Scientist: The target is ribosomal silencing factor RsfS from Candidatus Stercoripulliclostridium: MEALALTELIYKVLDDKQGGDIEVVELGQSEIADYFVIATGKNFNHVRALAEEVEDKLAAQGVLATRREGLREGRWVVIDYDNVIVHIFSADTREFYCLEKLWKSRNTKSASDSKSE

The starting nanobody, numbered sequentially along its chain, is: QVQLVESGGGLVQPGGSLRLSCAASGFTISSYYVNWYRQVPGQGLEWVTSIGPDGSTAYADSVKGRFTVSRDNPKSTVSLQMNSLKPEDTGVYYCMAVNLYRPGDEHWGQGTQVTVSS

The two are predicted to dock like this:
Amino acid sequence: MEALALTELIYKVLDDKQGGDIEVVELGQSEIADYFVIATGKNFNHVRALAEEVEDKLAAQGVLATRREGLREGRWVVIDYDNVIVHIFSADTREFYCLEKLWKSRNTKSASDSKSE
Amino acid sequence: QVQLVESGGGLVQPGGSLRLSCAASGFTISSYYVNWYRQVPGQGLEWVTSIGPDGSTAYADSVKGRFTVSRDNPKSTVSLQMNSLKPEDTGVYYCMAVNLYRPGDEHWGQGTQVTVSS
């Protein structure tokens, strides 16, 4: 599955499961990944549920993560699909680590903000 | 032994400059993004700046144009050049290295004091 199509699928899964502040970040020519998909869960249970739903829905389409980390704590979960990396945070953890700010000044996009430029 | 150590803090007059260093040993800093935080007594940690493994940078509004973060992966160091310092910049500065792929794989420095006073 192409990176953008995978990103759109992940976005939809997170949105359907009521993920908050879903951001798609295009990293450009970074060797890290092509995209991040970043979302907020309401509490540690919701963070875990969002992560499990992403994995379940993608696995149903034959897409398996290379790795998943942080599920137990439910504060910051990383799901690595190679060219797309999913980050699911609790709100205070998202603010603390400031991950999305590193690439926000270049080409940050959100489906909920698609009419912004 | 895994270790992250800040240095370069001190007392400086307003308008002065300091260069902080954050040196890693026992692990490869090149795969980590590094955040700088500062703490003013009686307040929580304030994010100052970040530098990614790809060299991307971001700055808090309060330091944009005055602070420049850089990294030297062969030397396993991150540096924070602080120019045009203000009394409001006074605090303990911490660097923290975070693995993008493994939440919880993070390393903190012990902090270095920066005091801006006439």

Colleague: All structures and binding effects here are computed, not measured.

Scientist: Is there any binding penalty from E106Y?

Colleague: Yes, a penalty is predicted. The binder's E106, in CDR3, hydrogen-bonds to and rests against Y97 on a target helix. Tyrosine hardly reaches that ring, and the binder's Y101 also loses its hydrogen bond to the target's I32 backbone. Glutamate probably serves as an acceptor that the bulkier ring cannot replace.

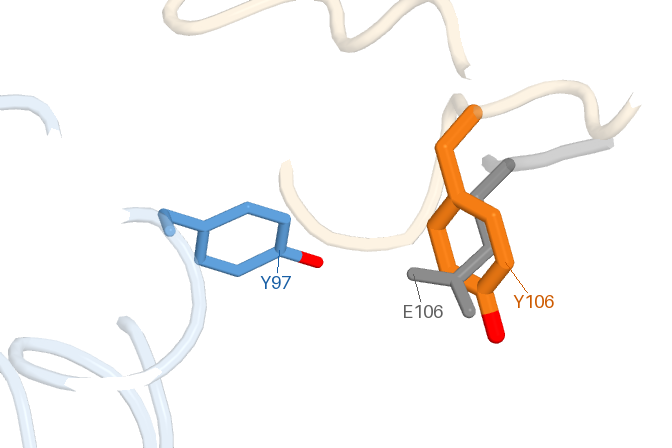
E106Y beside target Y97, with the old side chain gray, the new one orange and target residues blue. Each close-up shows one of several predicted models, with close polar atoms joined by dashes; the text counts only contacts that most of the models share.

Scientist: Is the Y33K variant a poorer binder than the working design?

Colleague: Yes, it is modelled as poorer. Y33, in CDR1, lies against the target's L99 and L102. Lysine keeps L102 and hydrogen-bonds to the target's Y97 backbone, but gives up L99. A broad ring seems to cover these leucines better than a thin, charged chain.

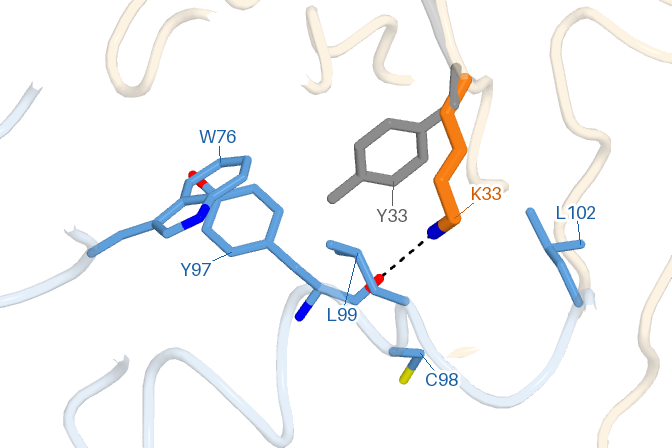
Y33K with target Y97, L99 and L102.

Scientist: Were the binder to carry M96R, how would it fare?

Colleague: Likely on par with the working design, so methionine stays. M96, at the base of CDR3, touches the target's Y97. Arginine keeps that, and adds packing and a backbone hydrogen bond with target F96. However, the binder's L100 loses target L99, and Y101 loses its backbone hydrogen bond, so gains and losses may cancel.

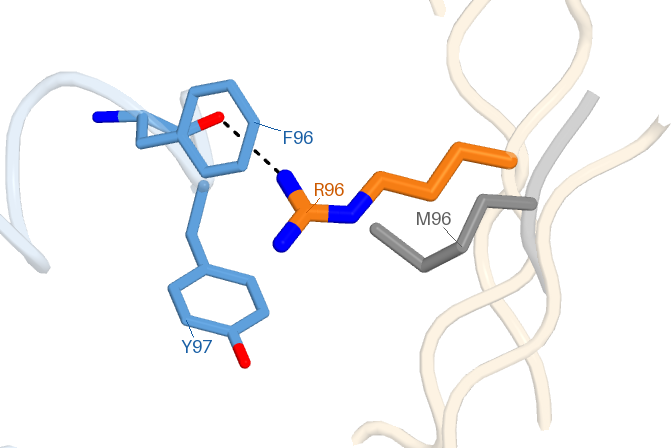
M96R with target F96 and Y97.

Scientist: What is the expected affinity change for Y101E?

Colleague: A large predicted decrease. Y101, in CDR3, hydrogen-bonds to the target's I32 backbone and lies across R67, D80 and I85 on its strands. With glutamate, no reliable binding arrangement emerges. Losing the ring and bringing a negative charge near D80 could both contribute.

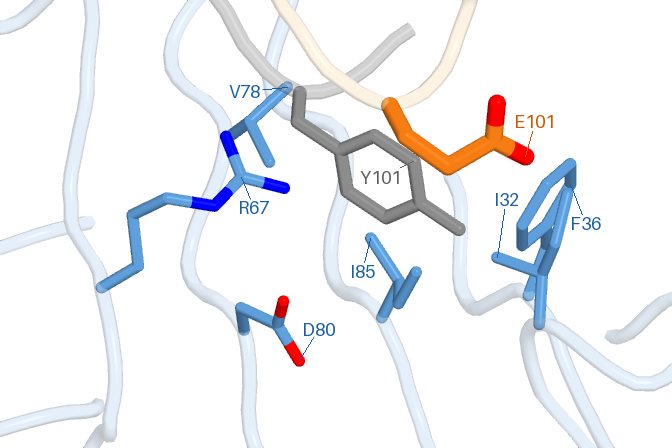
Y101E with target I32, R67, D80 and I85.

Scientist: Could you help me understand how Y101Q affects recognition?

Colleague: Predicted recognition suffers, though less severely. Glutamine touches the target's I32 and I85, and its backbone hydrogen-bonds to R67, but the D80 contact and the bond to I32 disappear. Since even a neutral replacement falls short, tyrosine's size and reach probably matter.

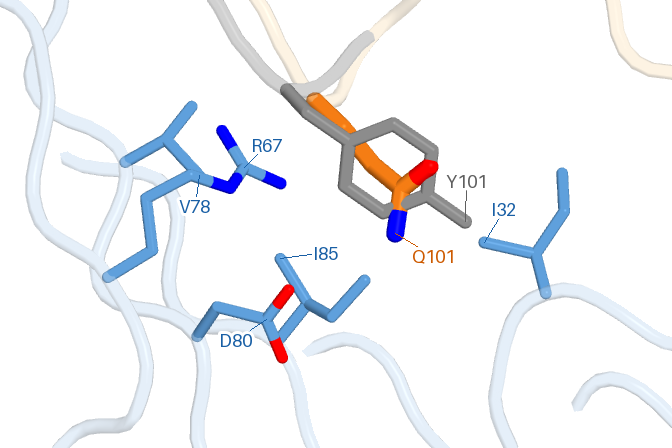
Y101Q with target I32, R67, D80 and I85.

Scientist: If we make S56N, do we lose affinity?

Colleague: No, we are predicted to gain it, and this becomes the working design. S56, in CDR2, hydrogen-bonds to the target's W103 and R106. Asparagine instead bonds to the L102 backbone and nestles against L102 and W103. Its amide appears well placed to meet the end of this helix.

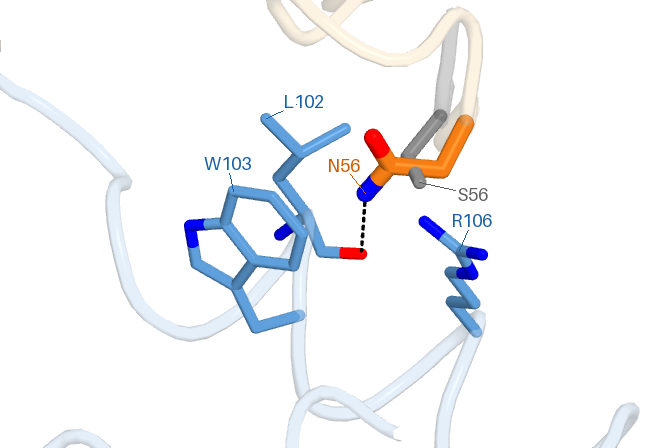
S56N with target L102, W103 and R106.

Scientist: Does N56Q carry a binding penalty?

Colleague: Yes, a predicted one, so asparagine stays. Glutamine offers the same amide one carbon farther out. It gives up the target's L102 and W103 and leans on R106 instead, which suggests that length matters as much as the chemical group.

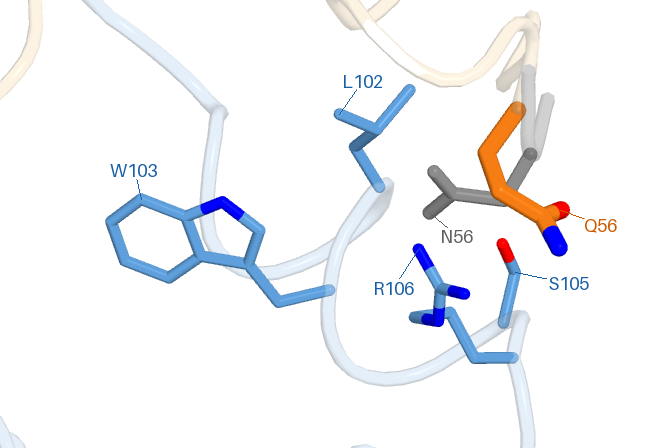
N56Q with target L102, W103 and R106.

Scientist: Does V98F make a poorer binder?

Colleague: No, the prediction is a better binder, and it is carried forward. V98, in CDR3, sits against the target's W76 and Y97. Phenylalanine keeps both and extends to L99, while the binder's L100 picks up target F36, W76 and H87. Fuller packing in this largely aromatic patch may outweigh losses elsewhere, including the hydrogen bond that binder Y33 makes to the Y97 backbone in the preceding design.

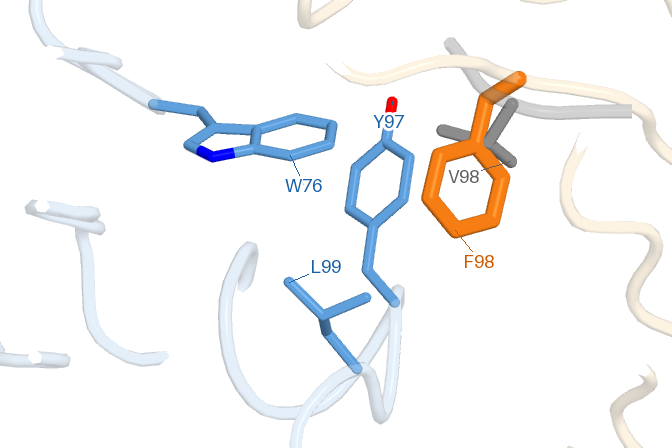
V98F with target W76, Y97 and L99.

Scientist: How would the binder fare with F98L?

Colleague: Likely far worse than the working design. Leucine still touches the target's W76 and Y97 but misses L99, and binder L100 loses W76 and H87. Hydrophobicity alone is evidently insufficient. Valine also misses L99, though, so the contacts don't fully explain a drop this large.

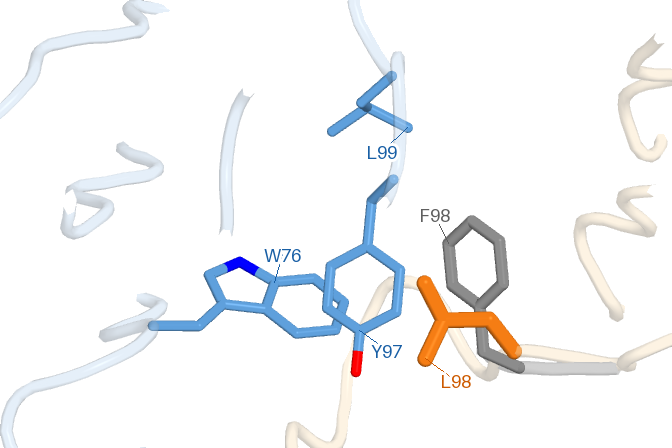
F98L with target W76, Y97 and L99.

Scientist: What affinity change should we expect from D54E?

Colleague: A computed increase, so E54 joins N56 and F98 in the working design. By this step, D54 in CDR2 hydrogen-bonds to S30 in a target loop. Glutamate keeps that bond, adds one to the E31 backbone and packs against S30 and I32. The charge is unchanged, so extra reach is the likely benefit.

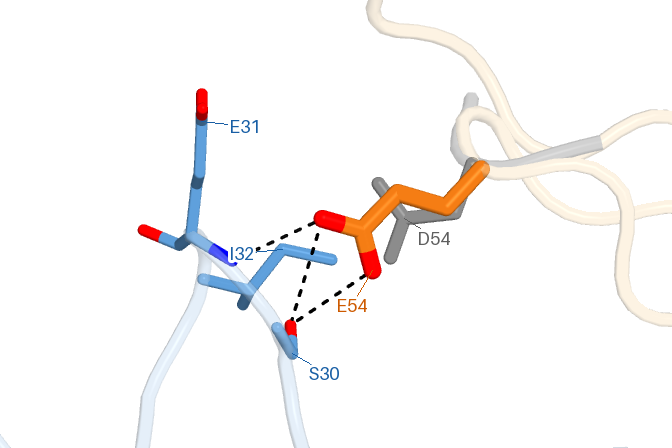
D54E with target S30, E31 and I32.

Scientist: What does E54D/A58S/G104P do to recognition?

Colleague: It suffers badly in the prediction, and the binder shifts on the target. D54 leaves the target's S30 loop for a salt bridge with R106. S58, in CDR2, touches target K101 and L102 just as alanine does. In CDR3, G104 only grazes target W76 and Y97, whereas proline meets V78. Losing the loop contacts or stiffening CDR3 could hurt, but this step cannot separate the edits.

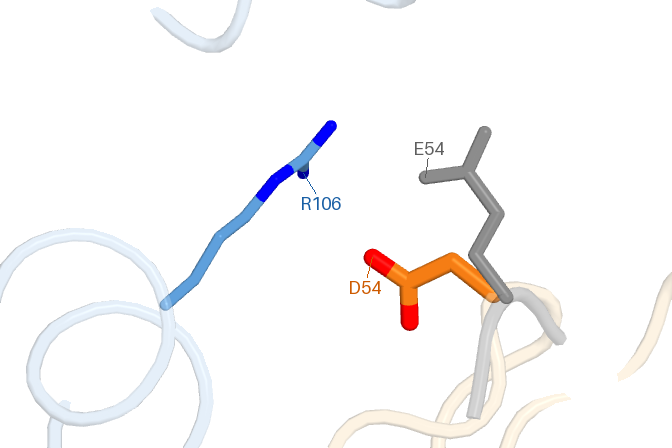
E54D with target R106, the old binder laid onto the new pose.

Scientist: If we make S31N/Y33D/F98V, do we lose affinity?

Colleague: Yes, predicted affinity falls sharply. Binder position 31, in CDR1, makes no lasting contact either way. Y33 here covers the target's L99, L102 and W103, while aspartate keeps only L102. V98 loses L99 too, and binder N35 loses its hydrogen bond to the target's Y97 backbone. Removing both rings plausibly uncovers the hydrophobic helix face, though no single edit can be blamed.

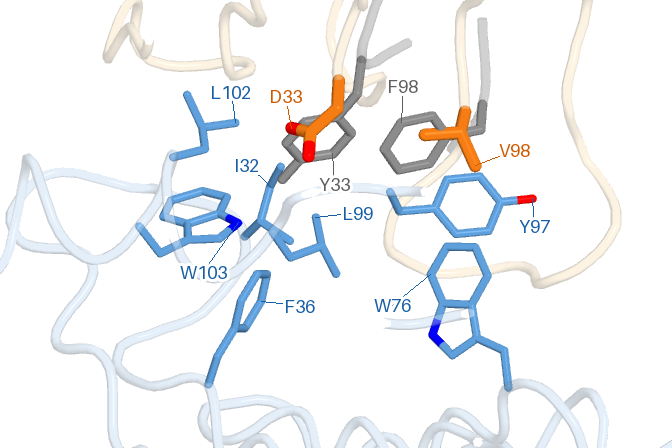
Y33D and F98V with target W76, Y97, L99, L102 and W103.

Scientist: Any binding penalty from S31D/P53R/F98V?

Colleague: None; it's a predicted bonus, and the whole set enters the working design. D31 has no persistent target contact, and R53, in CDR2, only brushes the target's I32, as proline does. V98 gives up L99 but keeps W76 and Y97. Meanwhile, binder Y33 regains its bond to the Y97 backbone, L100 meets target I32 and Y101 meets I85. The edited residues' own contacts don't explain the gain, and none can be credited alone. It does show that phenylalanine is dispensable in this combination.

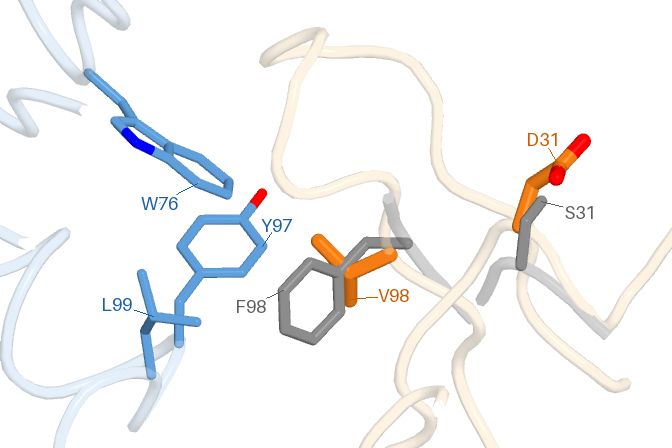
F98V and S31D, with target W76, Y97 and L99.

Scientist: Is T57I a poorer binder than that?

Colleague: No, it is modelled as equivalent, and threonine stays. T57, in CDR2, scarcely touches the target's L102. With isoleucine, a hydrogen bond forms between its backbone and that of target T108. That bond doesn't use the side chain and apparently adds little.

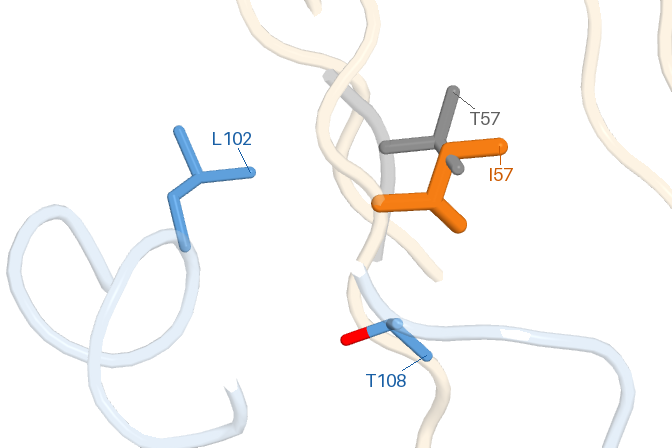
T57I with target L102 and T108.

Scientist: Were the binder to carry Y33E/G52N/P103V, how would it fare?

Colleague: Likely far worse, with no dependable pose to inspect. In the working design, Y33 holds the target's Y97 backbone, L99 and L102. G52, in CDR2, just skims L102, and P103, in CDR3, sits against target E69, G70, W76 and V78. Charge beside the leucines, crowding at 52 or a looser CDR3 might each contribute.

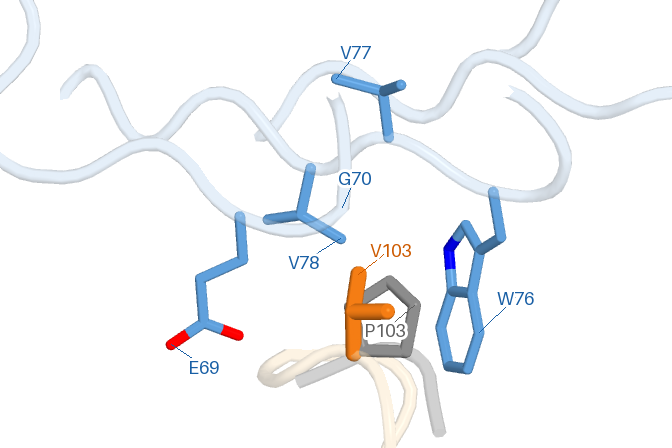
P103V with target E69, G70, W76 and V78.

Scientist: What is the expected affinity change for S50F?

Colleague: A large decrease is expected. S50, in CDR2, rests against the target's L102. Phenylalanine touches K101 as well, but the binder shifts. Although its R53 and E54 gain salt bridges with target E31 and R106 respectively, N35 and E54 lose their hydrogen bonds to the target backbone, and L100 loses I32. The ring probably lacks room and pushes the binder out of position.

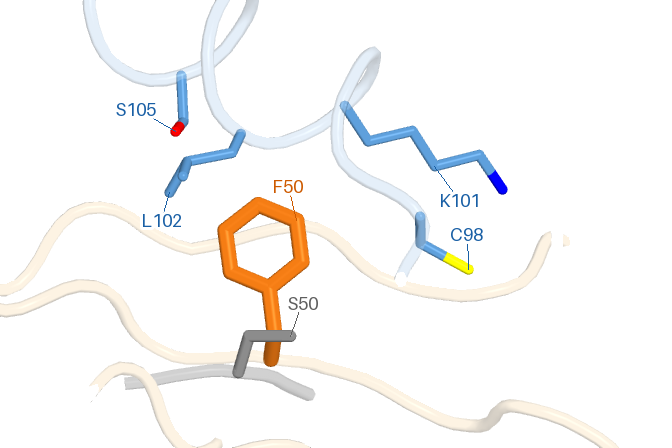
S50F with target C98, K101, L102 and S105.

Scientist: Which design comes out best overall?

Colleague: The one carrying S31D/P53R/D54E/S56N, with valine restored at 98. Its modelled interface is confident, and it is predicted to bind far better than the start: QVQLVESGGGLVQPGGSLRLSCAASGFTISDYYVNWYRQVPGQGLEWVTSIGREGNTAYADSVKGRFTVSRDNPKSTVSLQMNSLKPEDTGVYYCMAVNLYRPGDEHWGQGTQVTVSS

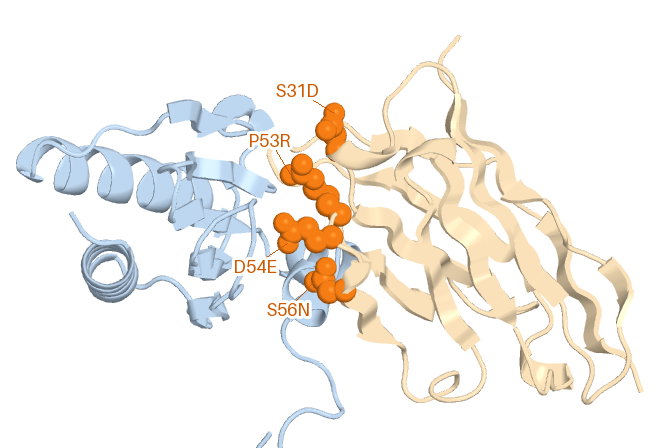
The final complex, with the target pale blue, the binder pale orange and side chains that differ from the start as orange spheres.

Scientist: So what does this target want from a binder?

Colleague: The predictions favor covering the target's helical stretch from F96 to L102 with hydrophobic side chains while hydrogen-bonding to its backbone. The binder's Y33, N35 and Y37 supply those bonds, its framework W47 and W108 add packing, and E106 bonds to the target's Y97 side chain. Against the target's strands, they favor tyrosine at binder position 101, flanked in the final model by L100 and P103, and valine or phenylalanine at 98, depending on the other edits. In CDR2, length matters: glutamate at 54 reaches the target's S30 loop, asparagine at 56 meets the L102 backbone, and a small serine fits at 50.

They disfavor charged replacements for Y33, glutamate or glutamine at 101, leucine at 98, glutamine at 56, and aromatic rings at 50 or 106. New salt bridges are no guarantee of better predicted binding, especially when the binder shifts and gives up its backbone hydrogen bonds.